Tuning a nanobody against a DUF1828 domain-containing protein

A surface that mixes acidic side chains with aromatic and aliphatic ones poses an awkward problem: a binder must cover the greasy parts while repaying the charged groups for any water they lose. The target here, a DUF1828 domain-containing protein, presents such a site, built mostly from helices and loops. All structures and outcomes below are computed, judged at a predicted interface rather than measured.

The target sequence is: MSLFEKQINHYYNETGLERFNKLYSIEYVTNFEDNEGDGITYSQDVNRGTYSDDGNCIYLLSLETDNWVRVAERICNRYGCELDVDNEELVAKEDYILVQTMLAIYAWIEFKEG

The starting nanobody is: QVQLQESGGGLVQAGGSLRLSCTTSGFTMSRYIISWFRQAPGEEREFVGEIMSGHSAARYADSVKGRFTISRDNAKNTFYLQMNSLKTEDTAVYYCARRPPGADRGATESYDPWGQGTQVTVSS

Modelled complex:
Amino acid sequence: MSLFEKQINHYYNETGLERFNKLYSIEYVTNFEDNEGDGITYSQDVNRGTYSDDGNCIYLLSLETDNWVRVAERICNRYGCELDVDNEELVAKEDYILVQTMLAIYAWIEFKEG
Amino acid sequence: QVQLQESGGGLVQAGGSLRLSCTTSGFTMSRYIISWFRQAPGEEREFVGEIMSGHSAARYADSVKGRFTISRDNAKNTFYLQMNSLKTEDTAVYYCARRPPGADRGATESYDPWGQGTQVTVSS
């Protein structure tokens, strides 16, 4: 079991509203922190098996640049992550792809602040 | 039963400050955005600012940037709108509303629920 896997807790969470066929998800909590100092979390859609940042990473990016779509697309293409522009979230088939992409985006934000 | 309730409105003189509260209850989802809107009589509803659950950074309309601050207190399930340097054009009924991340922020149907509203009146 990798160190990353030892750092993840599982629990079920329900999401609402009609655009969101994602009635049930498993939330994962990592030991990594975002740029606000909060623990990075992500979720897995129970039905599809795909992973999402639930819009958290994209939200923080969108606060830092009006050009966030291009920034996120470039980073996503490098790591194999999908950008869902309409839902303003990251989606990936594997959680390591998602987490690597999120960490790369947070690093981009940090350098811009420095 | 999912509910939002605004409070803290009132009469204040121009240049003054007021803090509105939006108390949440019955939420089962962990990820959502709380948006503040305002509506003056005869006007369309105007976006003021918003914050995503779990975050401390917020987004604001240009008309209120630097004067208004959104914050939260997770222990009290409450979001705040701190309004400073108030102007007479800030007079309106203020609403809080919930939407999921990624939903169209300009579409009324993206928000469920809406609060009942709280009146803010800024006198000159």

Residues are numbered sequentially along each chain, with no antibody scheme. Each step makes one mutation in the baseline, the best nanobody so far.

1. Tryptophan goes in place of Arg59, a CDR2 residue that rests against the target's Leu63. Is predicted binding diminished in this variant? Yes, it is diminished, and Arg59 stays. The variant has no reliable pose, so its contacts are unknown. A flexible, positively charged side chain may suit this spot beside a target helix better than a rigid ring does.

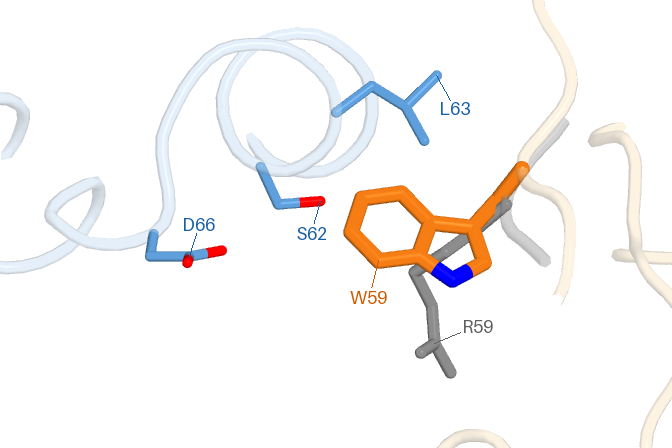
Tryptophan in place of Arg59, with the old side chain gray, the new one orange, and target residues Ser62, Leu63 and Asp66 blue. Only one of the repeated predictions is pictured each time, with dashes for its possible hydrogen bonds; only those that persist from model to model count as bonds in the text.

2. Alanine goes in place of His55 in CDR2. The histidine hydrogen-bonds to the target's Glu36 and Asn56 and nestles against both, as well as Tyr59 and Leu60. Does predicted binding go up, down, or stay flat? Down, so the baseline stands. The variant cannot be placed with confidence, but a methyl group presumably replaces neither the ring's hydrogen bonds nor its packing.

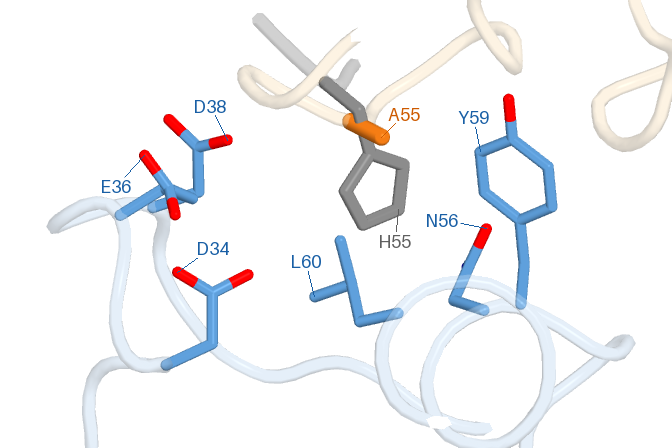
Alanine in place of His55, with target residues including Glu36, Asn56, Tyr59 and Leu60.

3. Aspartate goes in place of Gly102, which sits in CDR3 and grazes the target's Arg19, Asp86, Asn87 and Glu88. Is this variant worth pursuing for binding? No, it is predicted to bind worse. No dependable pose emerges. The nearby acids could repel aspartate, though the loop may simply need glycine's small size or backbone freedom.

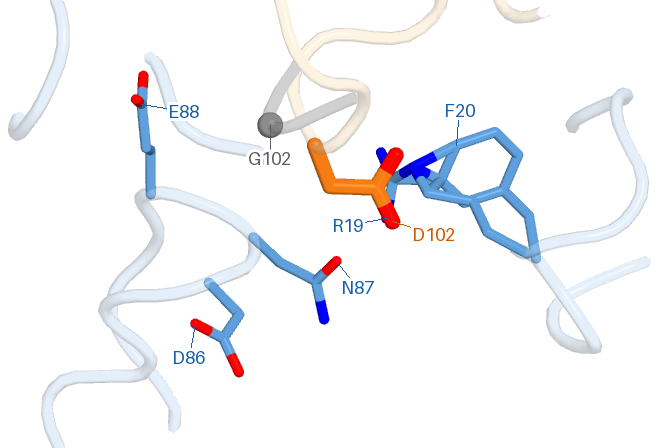
Aspartate in place of Gly102, laid onto the baseline's pose near target residues Arg19, Asp86, Asn87 and Glu88.

4. Leucine goes in place of Arg99, a CDR3 residue with no consistent target contact. True or false: would this favor binding relative to the baseline? False; it is predicted to disfavor binding. The variant's placement is uncertain, and contacts do not explain the loss. Arginine might support the loop's shape or offer general attraction to an acidic target.

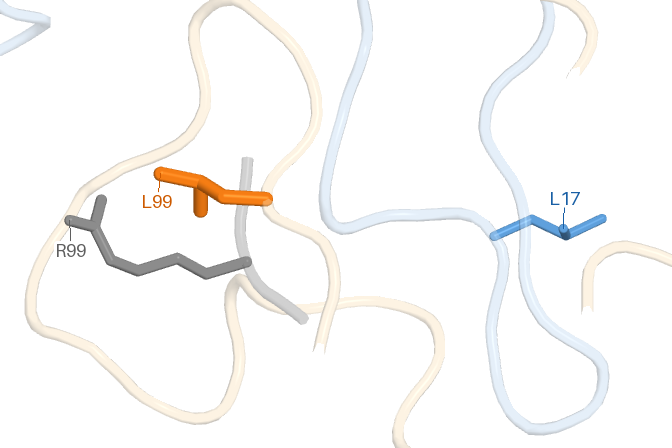
Leucine in place of Arg99, shown with the target's Leu17.

5. Assume valine goes in place of Glu50, a CDR2 residue that only brushes the target's Tyr59. Is binding predicted to drop? Yes, it is, and Glu50 is kept. There is no trustworthy pose to inspect. So faint a contact hardly accounts for the result, and the glutamate may instead help organize the nanobody's own loops.

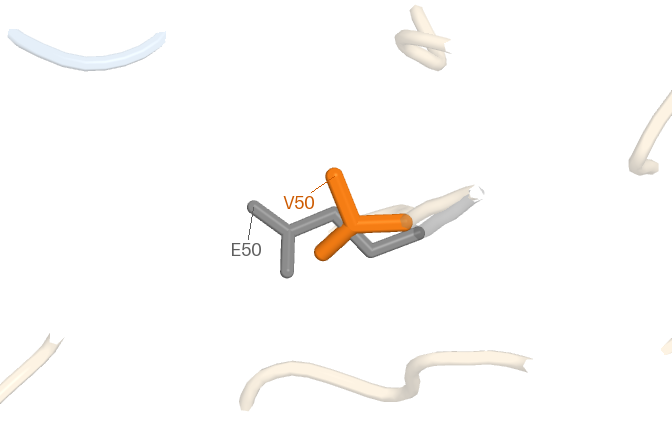
Valine in place of Glu50, laid onto the baseline's pose, with no target residue close enough to draw.

6. Histidine goes in place of Arg105, which reaches from CDR3 to form a salt bridge with the target's Glu88. Is modelled binding diminished? Yes, it is. The model settles on no clear arrangement. Histidine is shorter than arginine and mostly uncharged at neutral pH, so it probably cannot keep the bridge.

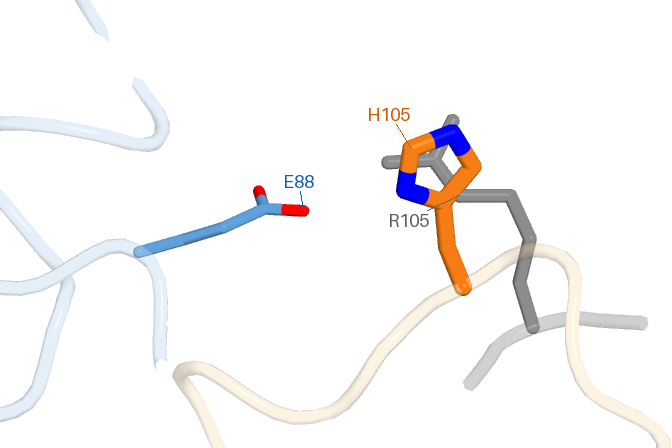
Histidine in place of Arg105, shown with the target's Glu88.

7. Methionine goes in place of Ile51 in CDR2, which has only a glancing contact with the target's Tyr59. Up, down, or flat: where does predicted binding go? Down. The resulting pose is unreliable, and the old contact explains little. Branched isoleucine may brace CDR2 from within better than flexible methionine can.

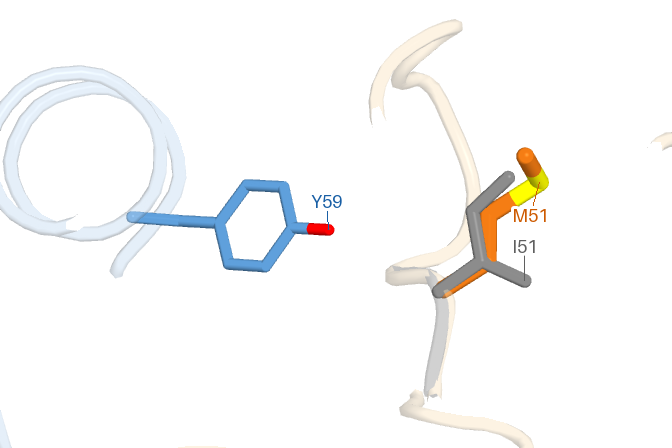
Methionine in place of Ile51, laid onto the baseline's pose near the target's Tyr59.

8. Glutamate goes in place of Arg59, reversing the charge of the CDR2 residue that lies against the target's Leu63. Is this variant worth pursuing? No, its computed binding is worse, and its contacts cannot be assigned. Since tryptophan also loses here, the position seems to prefer arginine's combination of reach and positive charge.

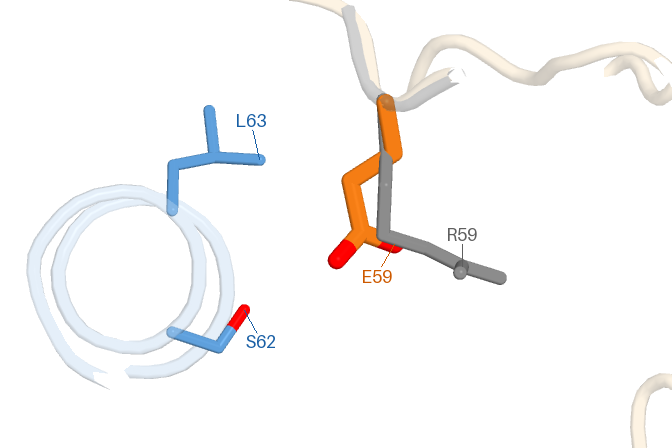
Glutamate in place of Arg59, laid onto the baseline's pose beside target residues Ser62 and Leu63.

9. Arginine goes in place of Gly54, a CDR2 residue that skims the target's Glu36 and Asp38. True or false: would this favor binding? False; binding is expected to weaken. No convincing pose is found. Although the neighboring acids could attract arginine, the turn may depend on glycine's flexibility or lack room for a long side chain.

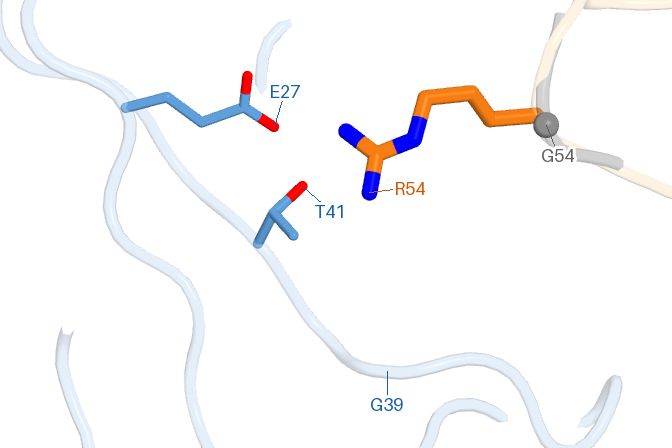
Arginine in place of Gly54, laid onto the baseline's pose with target residues Glu27, Gly39 and Thr41.

10. Assume lysine goes in place of Met52, the CDR2 residue that presses against the target's Gly55, Asn56 and Tyr59. Is binding predicted to drop? Yes, and the baseline keeps Met52. The new geometry is unresolved. Lysine has a similar length, but it would probably bury a charge where methionine offers a nonpolar surface.

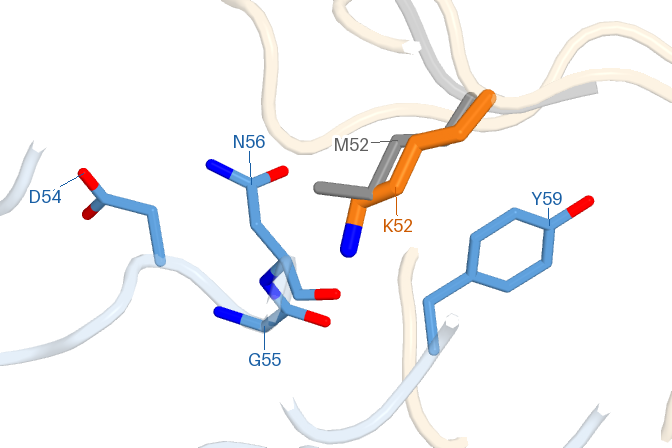
Lysine in place of Met52, with target residues Asp54, Gly55, Asn56 and Tyr59.

11. Glutamine goes in place of Gly102, where CDR3 lightly meets the target's Arg19, Asp86, Asn87 and Glu88. Is predicted binding diminished? Yes, it is diminished, and the variant lacks a firm pose. A neutral side chain loses as aspartate does, which suggests that charge alone is not the difficulty.

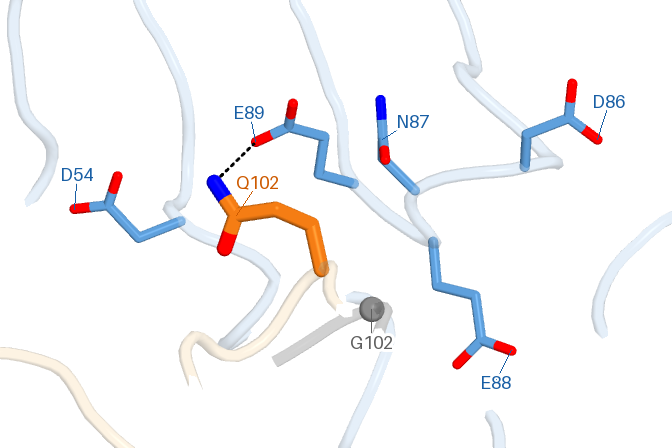
Glutamine in place of Gly102, with target residues Asp54, Asp86, Asn87, Glu88 and Glu89.

12. Leucine goes in place of Gly102, bringing a nonpolar group to the same faint contacts with the target's Arg19 and Asp86 through Glu88. Is predicted binding up, down, or flat? Down, so the starting design remains the baseline. With no secure pose, the cause can only be inferred, but crowding or backbone strain would fit acidic, polar and greasy replacements alike.

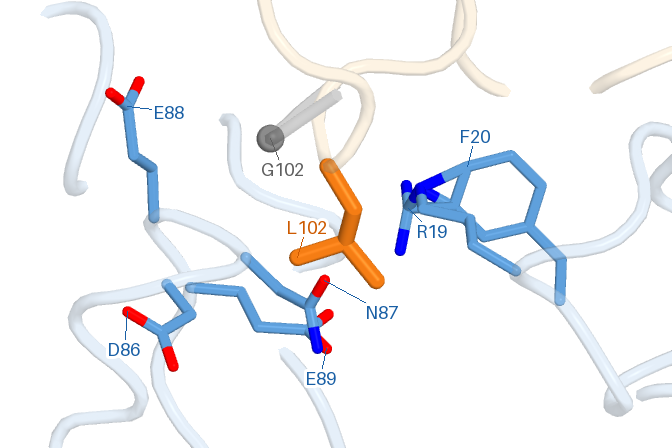
Leucine in place of Gly102, laid onto the baseline's pose near target residues Arg19, Phe20 and Asp86 through Glu89.

13. Arginine goes in place of Ser30, a CDR1 residue just within reach of the target's Glu27. Is this variant worth pursuing for binding? Yes, it is predicted to bind better and becomes the baseline. Arg30 forms a salt bridge with that glutamate, and the pose shifts. The nanobody's Arg59 gains a hydrogen bond to the backbone of target Ser62, while its Arg31 loses one to target Thr41. The longer, charged side chain probably helps by spanning a gap that serine cannot, though the shift may contribute too.

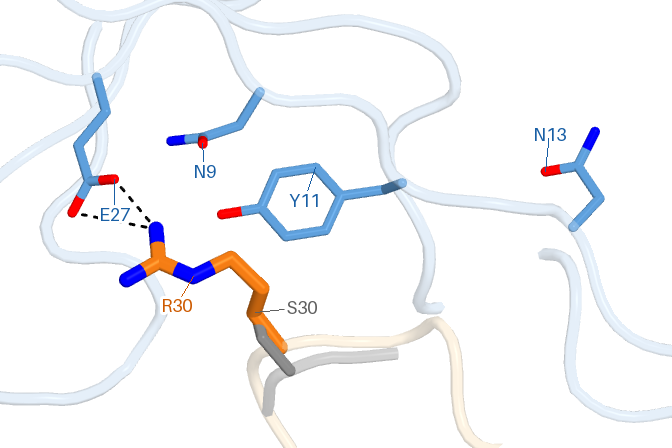
Arginine in place of Ser30, with target residues Asn9, Tyr11, Asn13 and Glu27.

14. Arginine goes in place of Gly102, which in this baseline grazes the target's Asp86, Asn87 and Glu88. True or false: would this favor binding? False; predicted binding is far worse, and glycine stays. The variant has no credible pose. Even a charge that complements the nearby acids loses, strengthening the inference that this part of CDR3 needs glycine's size or flexibility.

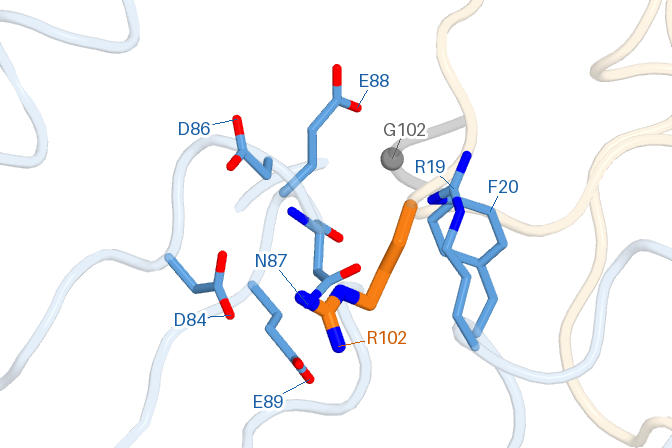
Arginine in place of Gly102, laid onto the baseline's pose near target residues including Arg19, Asp86, Asn87 and Glu88.

15. Assume lysine goes in place of Ala57 in CDR2. The alanine lies against the target's Glu36 and uses its backbone to hydrogen-bond with that residue and target Tyr59. Is binding predicted to drop? No, it is predicted to rise, and Lys57 joins Arg30 in the baseline. Lysine keeps the same contacts, while over in CDR1, Thr28 gains hydrogen bonds to the target's Glu14. The local contacts do not explain the gain; extra positive charge near an acidic loop, or a subtle settling of the interface, might.

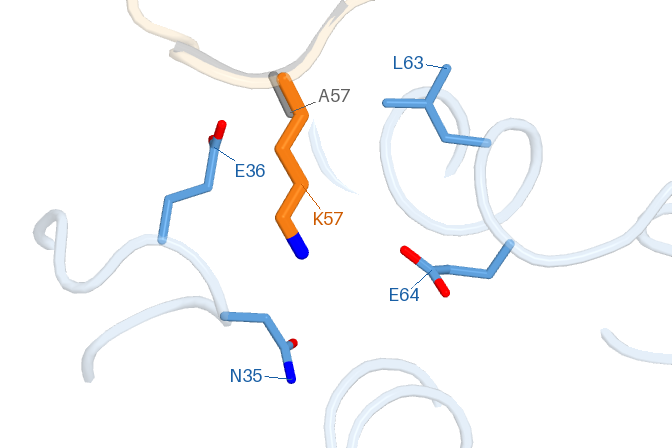
Lysine in place of Ala57, with target residues Asn35, Glu36, Leu63 and Glu64.

16. Histidine goes in place of Pro101, a CDR3 residue in marginal contact with the target's Phe20, Asp54 and Asn87. Is predicted binding diminished? No, it is enhanced, and His101 is carried forward. Histidine fits against the target's Gly55, Tyr59 and Glu88 and hydrogen-bonds to the Glu88 backbone. The nanobody's Arg31 now rests on target Asp54, and its Ile33 on target Tyr59. The polar ring probably fills space that proline leaves open.

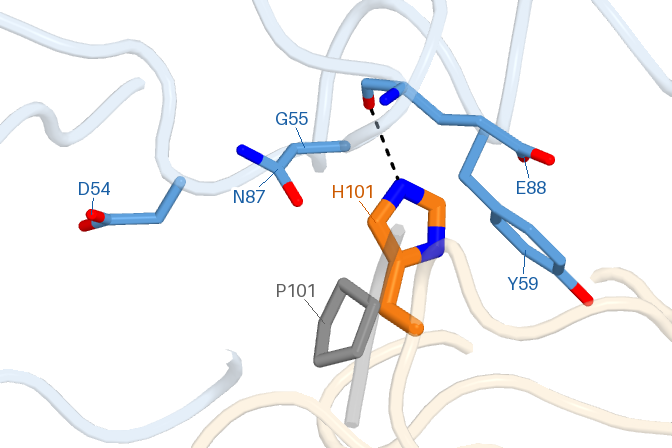
Histidine in place of Pro101, with target residues Asp54, Gly55, Tyr59, Asn87 and Glu88.

17. Phenylalanine goes in place of Met29, a CDR1 residue that leans on the target's Leu17. Up, down, or flat: how does predicted binding respond? About flat, so Met29 stays. The ring lies against the target's Tyr12 and Glu14 instead, while the nanobody's Pro100 and Ala103 lose their packing against target Phe20. The gains and losses appear to cancel.

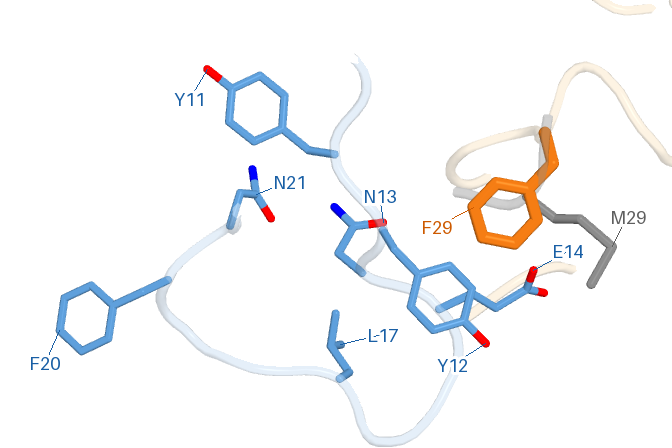
Phenylalanine in place of Met29, with target residues including Tyr12, Glu14, Leu17 and Phe20.

The best design overall has arginine in place of Ser30, lysine in place of Ala57 and histidine in place of Pro101. Its predicted binding is far better than that of the starting nanobody, and its interface is modelled with confidence.

Its sequence is: QVQLQESGGGLVQAGGSLRLSCTTSGFTMRRYIISWFRQAPGEEREFVGEIMSGHSKARYADSVKGRFTISRDNAKNTFYLQMNSLKTEDTAVYYCARRPHGADRGATESYDPWGQGTQVTVSS

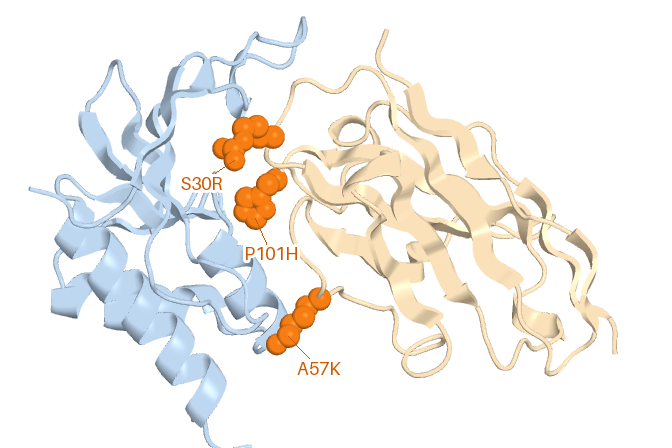
The whole final complex, with the target pale blue, the nanobody pale orange, and the side chains that differ from the start as orange spheres.

For this target, the predictions favor well-placed positive charge around a snugly packed center. In CDR1, that means a long basic side chain at position 30, where arginine in the final model pairs with the target's Glu27 and Asp54 and hydrogen-bonds to its Tyr11. The nanobody's Thr28 and Arg98 hold target Glu14, and its position 29 accepts either methionine or phenylalanine.

Along the target helix bearing Asn56, Tyr59 and Leu63, the predictions favor a CDR2 with nonpolar Met52, a hydrogen-bonding ring at His55, and basic Lys57 and Arg59. Nanobody residues 55 through 57 also hydrogen-bond to target Glu36. In CDR3, a polar ring is favored at position 101, flanked by the compact Pro100 and Ala103 against target Phe20.

The predictions argue against replacing the nanobody's Gly54 or Gly102, even with a complementary charge, and against charging position 52 or trimming position 55. They also favor keeping its Glu50, Ile51, Arg99 and Arg105 over the replacements tried, although none of these is a main contact in the final model.